# Fitting a minibinder to a Hypocreales reductase

How can a small helical protein cover a greasy surface while satisfying the backbone groups and charges scattered across it? That is the problem posed by this site on 2,5-diamino-6-ribosylamino-4(3H)-pyrimidinone 5'-phosphate reductase from Hypocreales. Every structure and outcome here is a computed prediction, untested by experiment.

Target sequence: MHLRYNVAQSLDGFIAPRDESTSWIVPDESIDFDALHESFDYYIMGRRTWDVMCTLEPNPCLKKTPGSVIVISRTLKQQDHPNITILKDGYIDVIQQLKKRHGKGIWLMGGGWLAAECLEAKLLDAVDVAVIPVLLRDGFKMVEGGLSGSCYKLELQSSERLYSSGILMAKYQVVYE

Starting binder, 63 residues: SLLAAFAANFVFILLGFYPPEDQREIYRIFMRLYREFRRNGGSGSSREFWRRFRREVREYLNS

Backbone model:
């Protein structure tokens, strides 16, 4: 299975502002949801993304196949969350084993620190991005900086402009040396 | 709220987390409430917008 980072970002590389602003949302009434996202077998997220999902009622993570939602957290307890998988340490090895299995794919749902760690381990296969035509100027980065002097090359696989909104949908493959 | 901060990711990416048959209706709920919020000049609380959104999605999914 491939590990894909699927995320919306501002043109200047932020996945969210630091405040509660909704002004950066650019709706597109022409979106065809039937083909919007690939199907996935597993869903991997950091604690902040999990907290966002928990604000939904009902939490859609709880309707996925038991154990297919994986949350990386040092503070959540597995016994409090029987329908999801909590990983504290050794999650890189778990992701490596999942990637060896046949299936539809693994959705890396963020955030930017987890994405950076997956890149460092050479585990991230693809970056699928919705580029919203907004400059946020500050916020949570798509990939957080922690790796001095490194960069990762991308090869464009496909792109599509959503004409009513100006959103750019793009799929990249990650190229490791 | 964290949902308000990550709203674009919810609308364009995380909405795909729901079954396809629900995505269209959830997006219609979002668009209706968003148009109401914009008509009020964004003067209503974003907190109230998301509270109504969560309630209506819950009601739809439980119907």
């Amino acid at each position: 299975m491939h590990l894909r980072y699927n995320v919306a970002q501002s043109l200047d590389g932020f996945i969210a502002p630091r405040d509660e602003s909704t002004s950066w949302i650019v709706p597109d009434e022409s979106i065809d949801f039937d083909a919007l996202h690939e199907s996935f077998d597993y869903y991997i997220m950091g604690r902040r993304t999990w907290d966002v999902m928990c604000t939904l009622e009902p939490n859609p993570c709880l309707k996925k196949t038991p154990g297919s939602v994986i949350v990386i957290s040092r503070t959540l307890k597995q016994q409090d969350h029987p329908n999801i998988t909590i990983l504290k340490d050794g999650y890189i090895d778990v992701i490596q084993q999942l990637k060896k299995r046949h299936g539809k794919g693994i959705w890396l749902m963020g955030g930017g620190w987890l994405a950076a760690e997956c890149l460092e381990a050479k585990l991230l296969d693809a970056v699928d991005v919705a580029v919203i035509p907004v400059l946020l100027r500050d916020g949570f980065k798509m990939v957080e900086g922690g790796l001095s002097g490194s960069c990762y090359k991308l090869e464009l696989q496909s792109s599509e402009r959503l004409y009513s909104s100006g959103i750019l949908m793009a799929k990249y493959q990650v190229v490791y040396e | 709220s964290l949902l308000a901060a990550f709203a674009a990711n919810f609308v364009f990416i995380l909405l795909g987390f729901y079954p396809p048959e629900d995505q269209r209706e959830i997006y219609r709920i979002f668009m209706r409430l968003y148009r109401e919020f914009r008509r009020n000049g964004g003067s209503g609380s974003s907190r109230e917008f998301w509270r109504r959104f969560r309630r209506e999605v819950r009601e739809y999914l439980n119907s």

The binder has an N-terminal loop followed by three helices. Each design is made from the running best, initially this starting sequence, and changes always refer to binder residues.

## 1. Y18Q

Y18Q leaves predicted affinity about level and is not kept. Binder Tyr18, in the loop after helix 1, rests against target Pro60, whereas glutamine only grazes target His37, Pro60 and Lys63. The ring's packing appears dispensable.

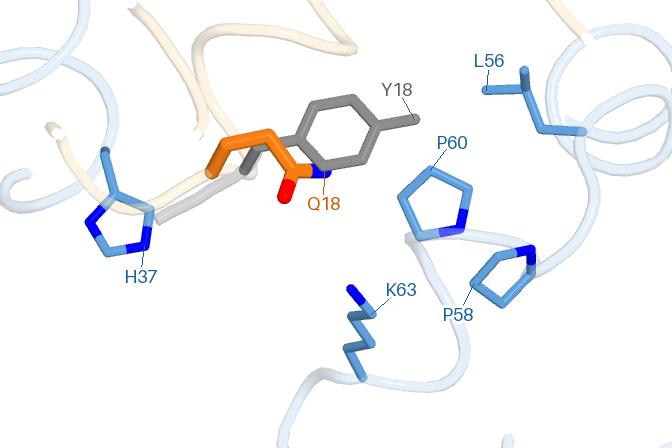
Y18Q, with the old side chain gray, the new one orange, and target residues including His37, Pro60 and Lys63 blue. These views use one predicted model apiece and draw its polar contacts as dashes; the discussion ignores those that don't recur across predictions.

## 2. F6V/I13Q/F17G

F6V/I13Q/F17G is predicted to bind worse and is dropped. Binder Phe6, in the opening loop, meets target Ile15, Val52 and Phe140. On helix 1, Ile13 reaches target Val7 and Trp107, while Phe17 nestles among target Tyr43, Met53, Trp107 and Met109. The variant cannot be placed reliably. Lost hydrophobic packing is a plausible cause, but no single change can be blamed.

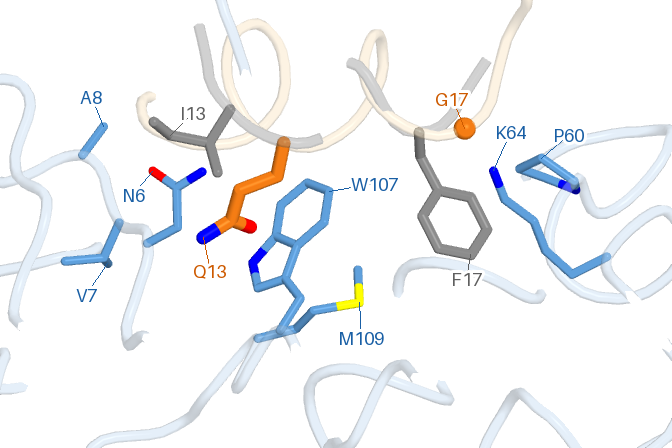
F17G and I13Q laid onto the earlier pose, near target Val7, Pro60, Trp107 and Met109.

## 3. L2H/Y27R

With L2H/Y27R, predicted affinity falls, so neither change stays. Binder loop residue Leu2 touches target Asp51 and Val52, and Tyr27 on helix 2 lies against target Phe33 while hydrogen-bonding to the target's Asp28 backbone. More polar replacements may suit this packing poorly, although the new binding geometry is too uncertain to tell.

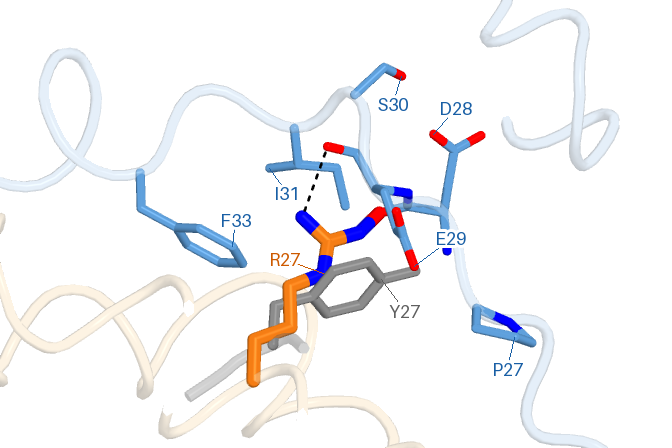
Y27R beside target Asp28, Ile31 and Phe33.

## 4. F17L/M31F/W50N

F17L/M31F/W50N makes little difference to predicted affinity and is set aside. Binder Leu17 keeps target Tyr43, Pro60 and Met109 as neighbours, along with the backbone hydrogen bond to target Lys64, suggesting that a smaller hydrophobe can serve. On helix 2, Phe31 meets target Pro27 as methionine does. On helix 3, Trp50 has only glancing contacts to lose.

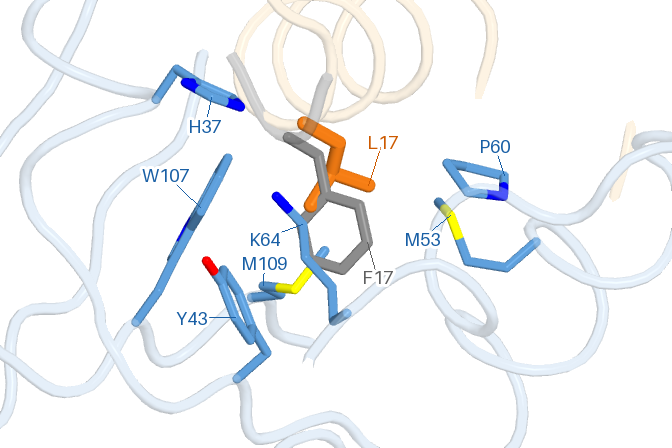
F17L among target Tyr43, Pro60, Lys64 and Met109.

## 5. Q23R

Predicted affinity rises with Q23R, which becomes the running best. Like glutamine, arginine at this helix 2 position lies against target Phe33, but its positive tip also forms a salt bridge with target Asp34. That pairing probably explains the gain, even though binder Arg35 loses its bridge to target Glu29.

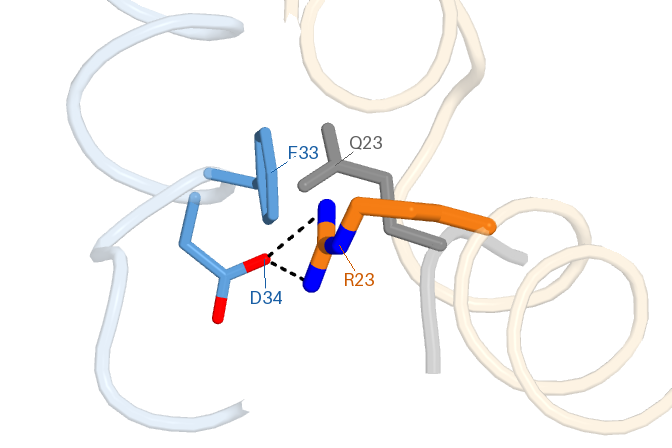
Q23R beside target Phe33 and Asp34.

## 6. Y34A

Y34A is predicted to bind worse, so tyrosine stays. From helix 2, binder Tyr34 covers target Pro27 and hydrogen-bonds to the backbone of target Ile25. Alanine has neither ring nor hydroxyl, and the variant has no dependable placement. This single change implicates the side chain without showing which feature matters more.

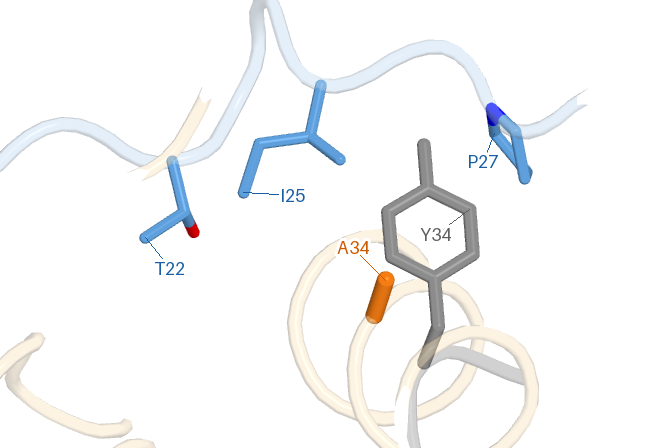
Y34A near target Thr22, Ile25 and Pro27.

## 7. L3F/F6I/P19L

L3F/F6I/P19L lowers predicted affinity and is discarded. All three sit in binder loops: Leu3 meets target Glu20, Phe6 meets target Arg48, Thr49 and Val52, and Pro19 skims target His37. The replacements are all hydrophobic, so shape or loop conformation may be responsible, but there is no trustworthy model of the new contacts.

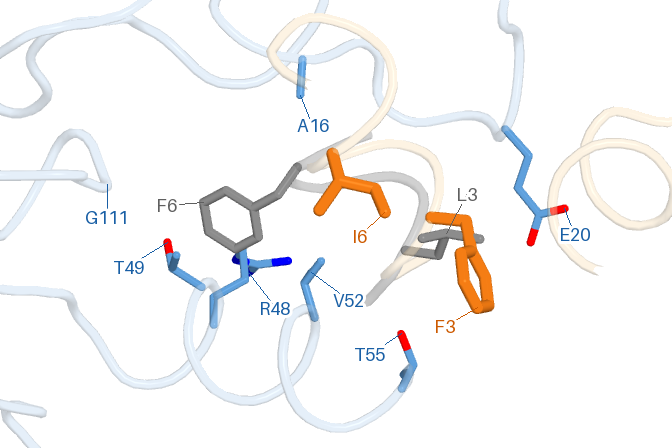
F6I and L3F near target Glu20, Arg48, Thr49 and Val52.

## 8. A8F/R23A

A8F/R23A is predicted to bind better, and both changes enter the running best. On helix 1, binder Ala8 touches only target Trp24, whereas Phe8 also reaches target Ala8, Gln9, Ser10, Ile15, Ile132 and Leu136 as the binder shifts. Binder Ala23 still meets target Phe33 but gives up the salt bridge. Filling the space around position 8 plausibly outweighs that loss, although the changes are not tested separately.

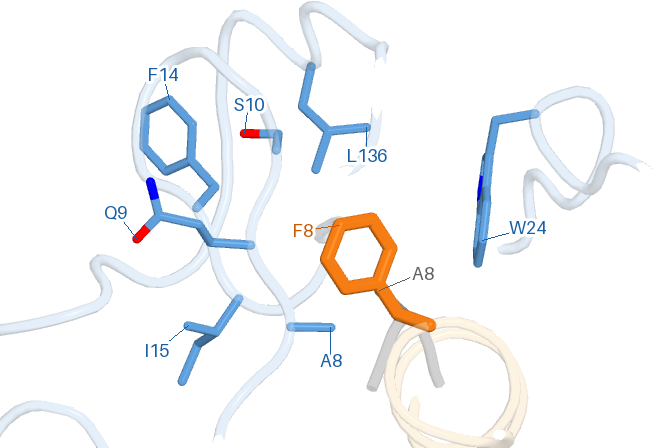
A8F among target Gln9, Ile15, Trp24 and Leu136.

## 9. A4L/P19E/A23R

With A4L/P19E/A23R, predicted affinity falls sharply, and the running best stands. Beforehand, binder loop residue Ala4 sits against target Pro17 and Glu20, Pro19 brushes target His37, and Ala23 meets target Phe33. Leucine adds bulk, glutamate replaces a rigid proline with a charge, and arginine returns in a shifted setting. Without a reliable pose, the contacts cannot explain the drop.

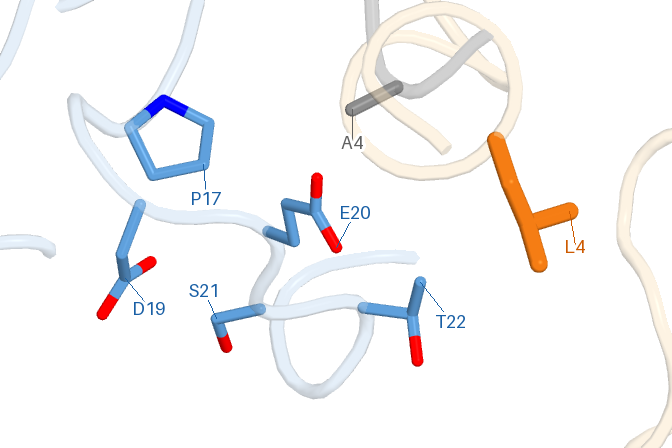
A4L near target Pro17, Asp19 and Glu20.

## 10. F8Y/Y27V

F8Y/Y27V is predicted to bind worse and is not retained. The binder shifts, and its Tyr8 lies against only target Ile25 and Ile132, perhaps because a hydroxyl is costly to bury where phenylalanine sits. Binder Val27 keeps contact with target Phe33 but loses the hydrogen bond to the target's Asp28 backbone. Either change could contribute.

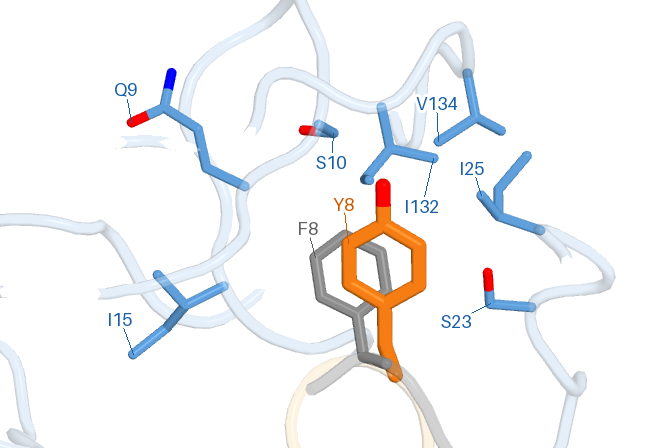
F8Y near target Ile15, Ile25 and Ile132.

## 11. F6L/F8M/Y34A

Predicted affinity falls with F6L/F8M/Y34A, and none is carried forward. Binder Leu6 keeps target Val52 but loses target Leu56, while Met8 covers a smaller patch of target Trp24, Ile25 and Ile132. Binder Ala34 loses a hydrogen bond to the target's Thr22 backbone and scarcely reaches target Ile25. Design 6 makes Y34A a likely contributor.

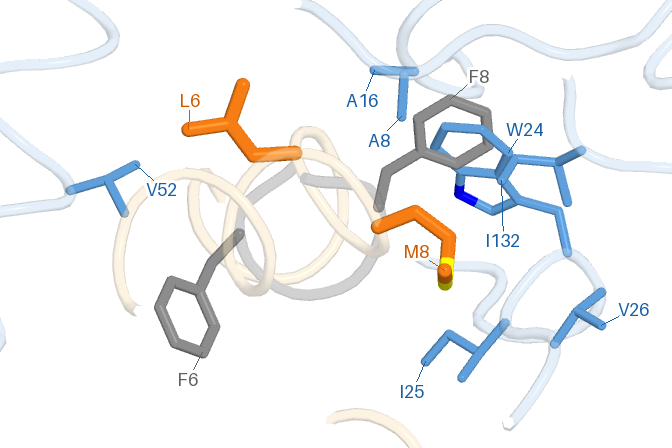
F8M and F6L near target Trp24, Ile25, Val52 and Ile132.

## 12. A7S/A23R

A7S/A23R is predicted to bind worse and is dropped. At the end of the opening loop, binder Ala7 touches target Trp24 and Ile25; serine keeps the former and hydrogen-bonds to the target's Ile15 backbone. Binder Arg23 regains target Asp34 but approaches the like charge of target Lys64. Repulsion, or packing lost by binder Leu2, Phe6 and Phe8 as the pose shifts, may outweigh the new polar contacts.

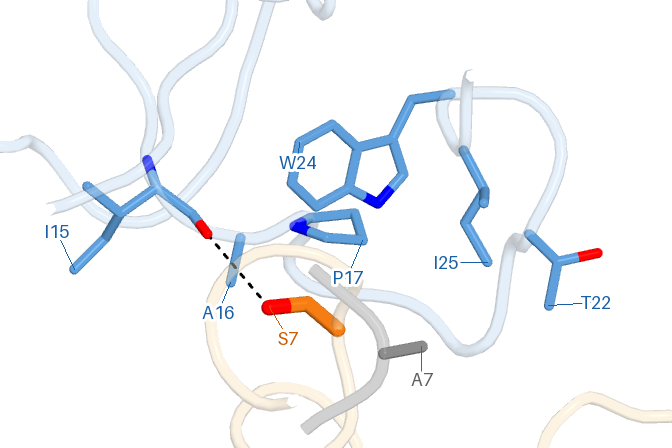
A7S beside target Ile15, Ala16 and Trp24.

## 13. F8M/F49E/R58K

F8M/F49E/R58K holds predicted affinity roughly steady, leaving the running best in place. Binder Met8 again trades the ring's broad contacts for target Trp24, Ile25 and Ile132. On helix 3, position 49 has no lasting target contact before or after, and Lys58 preserves arginine's salt bridge to target Glu57. Conserved chemistry at the contacting positions may explain the tolerance.

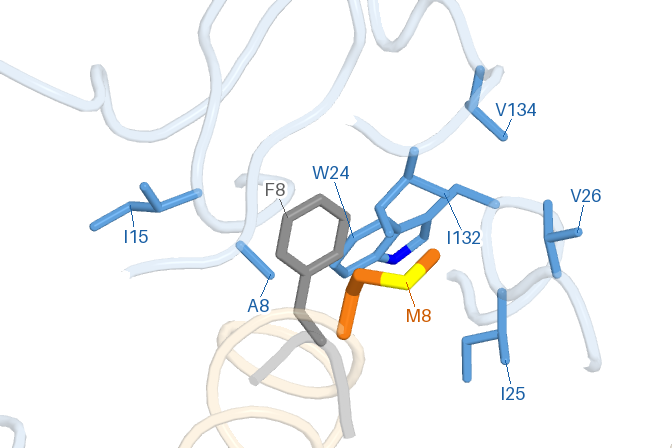
F8M among target Trp24, Ile25, Ile132 and Val134.

## 14. F8M/G16A

F8M/G16A is predicted to bind about as well as the running best and is not adopted. Binder Met8 meets target Trp24, Ile25, Val26 and Ile132. On helix 1, Gly16 hardly touches the target, whereas Ala16 reaches target Trp107 and makes a backbone hydrogen bond to target Lys64. Lost contacts with target Thr55 and Leu56 may offset these additions.

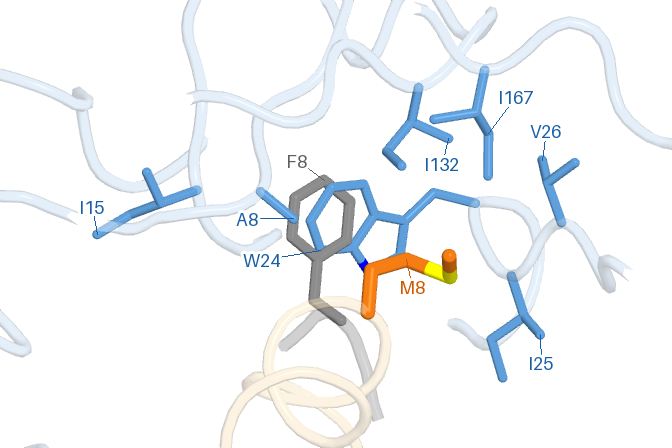
F8M among target Trp24, Val26, Ile132 and Ile167.

## 15. F12D

F12D leaves predicted affinity essentially unchanged and is not kept. Binder Phe12, on helix 1, lies across target residues including Val7, Trp107, Ala130 and Met169, of which aspartate retains only Trp107. Binder Asn9 also loses a hydrogen bond to the target's Ala8 backbone. The contacts do not explain why so drastic a swap is tolerated.

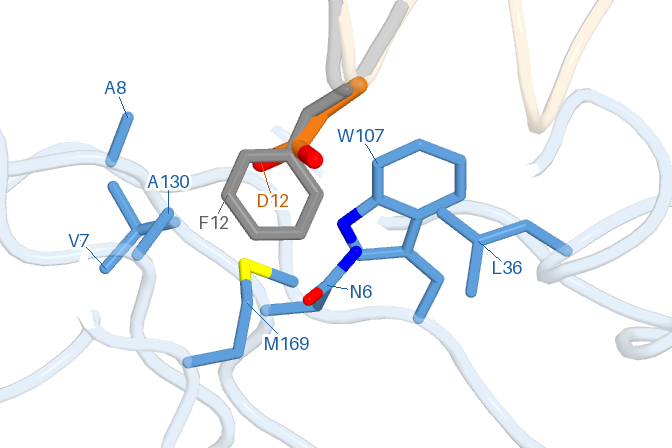
F12D near target Val7, Trp107, Ala130 and Met169.

## 16. A4L/A7S/F8M

With A4L/A7S/F8M, predicted affinity rises sharply, giving a new running best. The binder shifts: position 4 leaves target Pro17 and Glu20 for target Thr49 and Val52, Leu3 settles against target Arg18, Asp19 and Glu20, and Phe6 leaves target Val52 and Leu56. Binder Ser7 touches target Trp24, while Met8 covers target Trp24, Ile25, Val26 and Ile132.

Each change also appears in an earlier design predicted to bind worse. The gain may therefore come from a loop rearrangement that this combination permits, and no one change earns the credit.

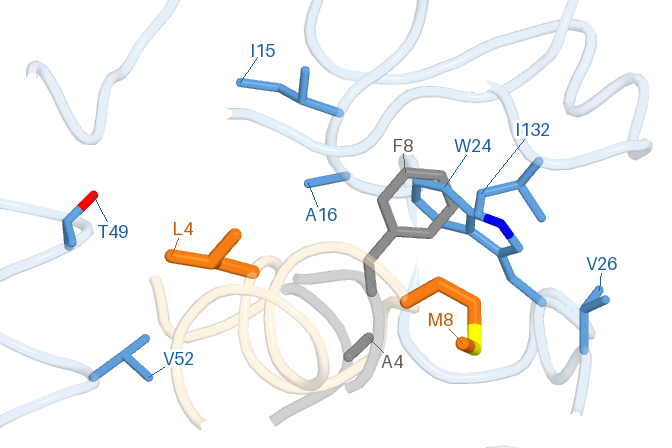
F8M and A4L near target Trp24, Val26, Thr49, Val52 and Ile132.

## The final design and the target's preferences

The overall best is design 16: SLLLAFSMNFVFILLGFYPPEDAREIYRIFMRLYREFRRNGGSGSSREFWRRFRREVREYLNS

It differs from the start by A4L/A7S/A8M/Q23A and is predicted to bind far better, with a confidently modelled interface.

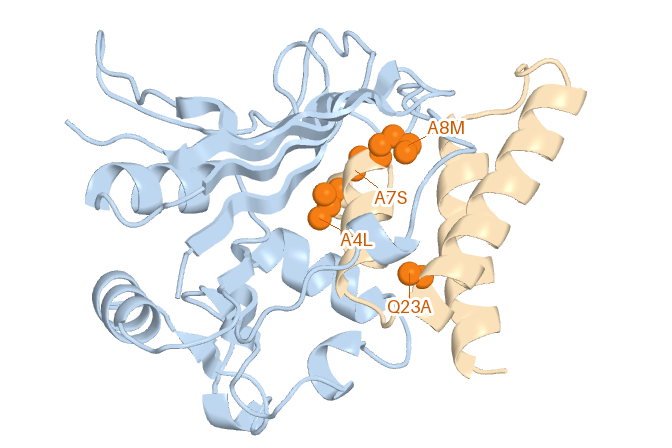
The whole final complex, with the target pale blue, the binder pale orange, and side chains that differ from the start as orange spheres.

The predictions favor a sizeable nonpolar side chain, phenylalanine or methionine, at binder position 8 against target Trp24 and Ile132, with Met8 faring best alongside Leu4 and Ser7. They favor keeping binder Tyr34 over target Ile25 and Pro27. Less directly, they support Tyr27 beside target Asp28 and Phe33, and a hydrophobe at binder position 17 near target Tyr43 and Met109.

Polar contacts complete the final model, though none is tested alone. Binder Asn9 hydrogen-bonds to the target's Ala8 and Ile15 backbone, Arg24 pairs with target Asp34, and Arg47 and Arg51 pair with target Glu20.

The clearest thing the predictions disfavor is trimming binder Tyr34 to alanine. Designs that replace Phe6 or Tyr27 also fare worse, though always with other changes present. Binder positions 12 and 18 appear tolerant, while arginine at 23 helps in one setting and accompanies losses in others, so a new salt bridge is best judged together with the packing around it.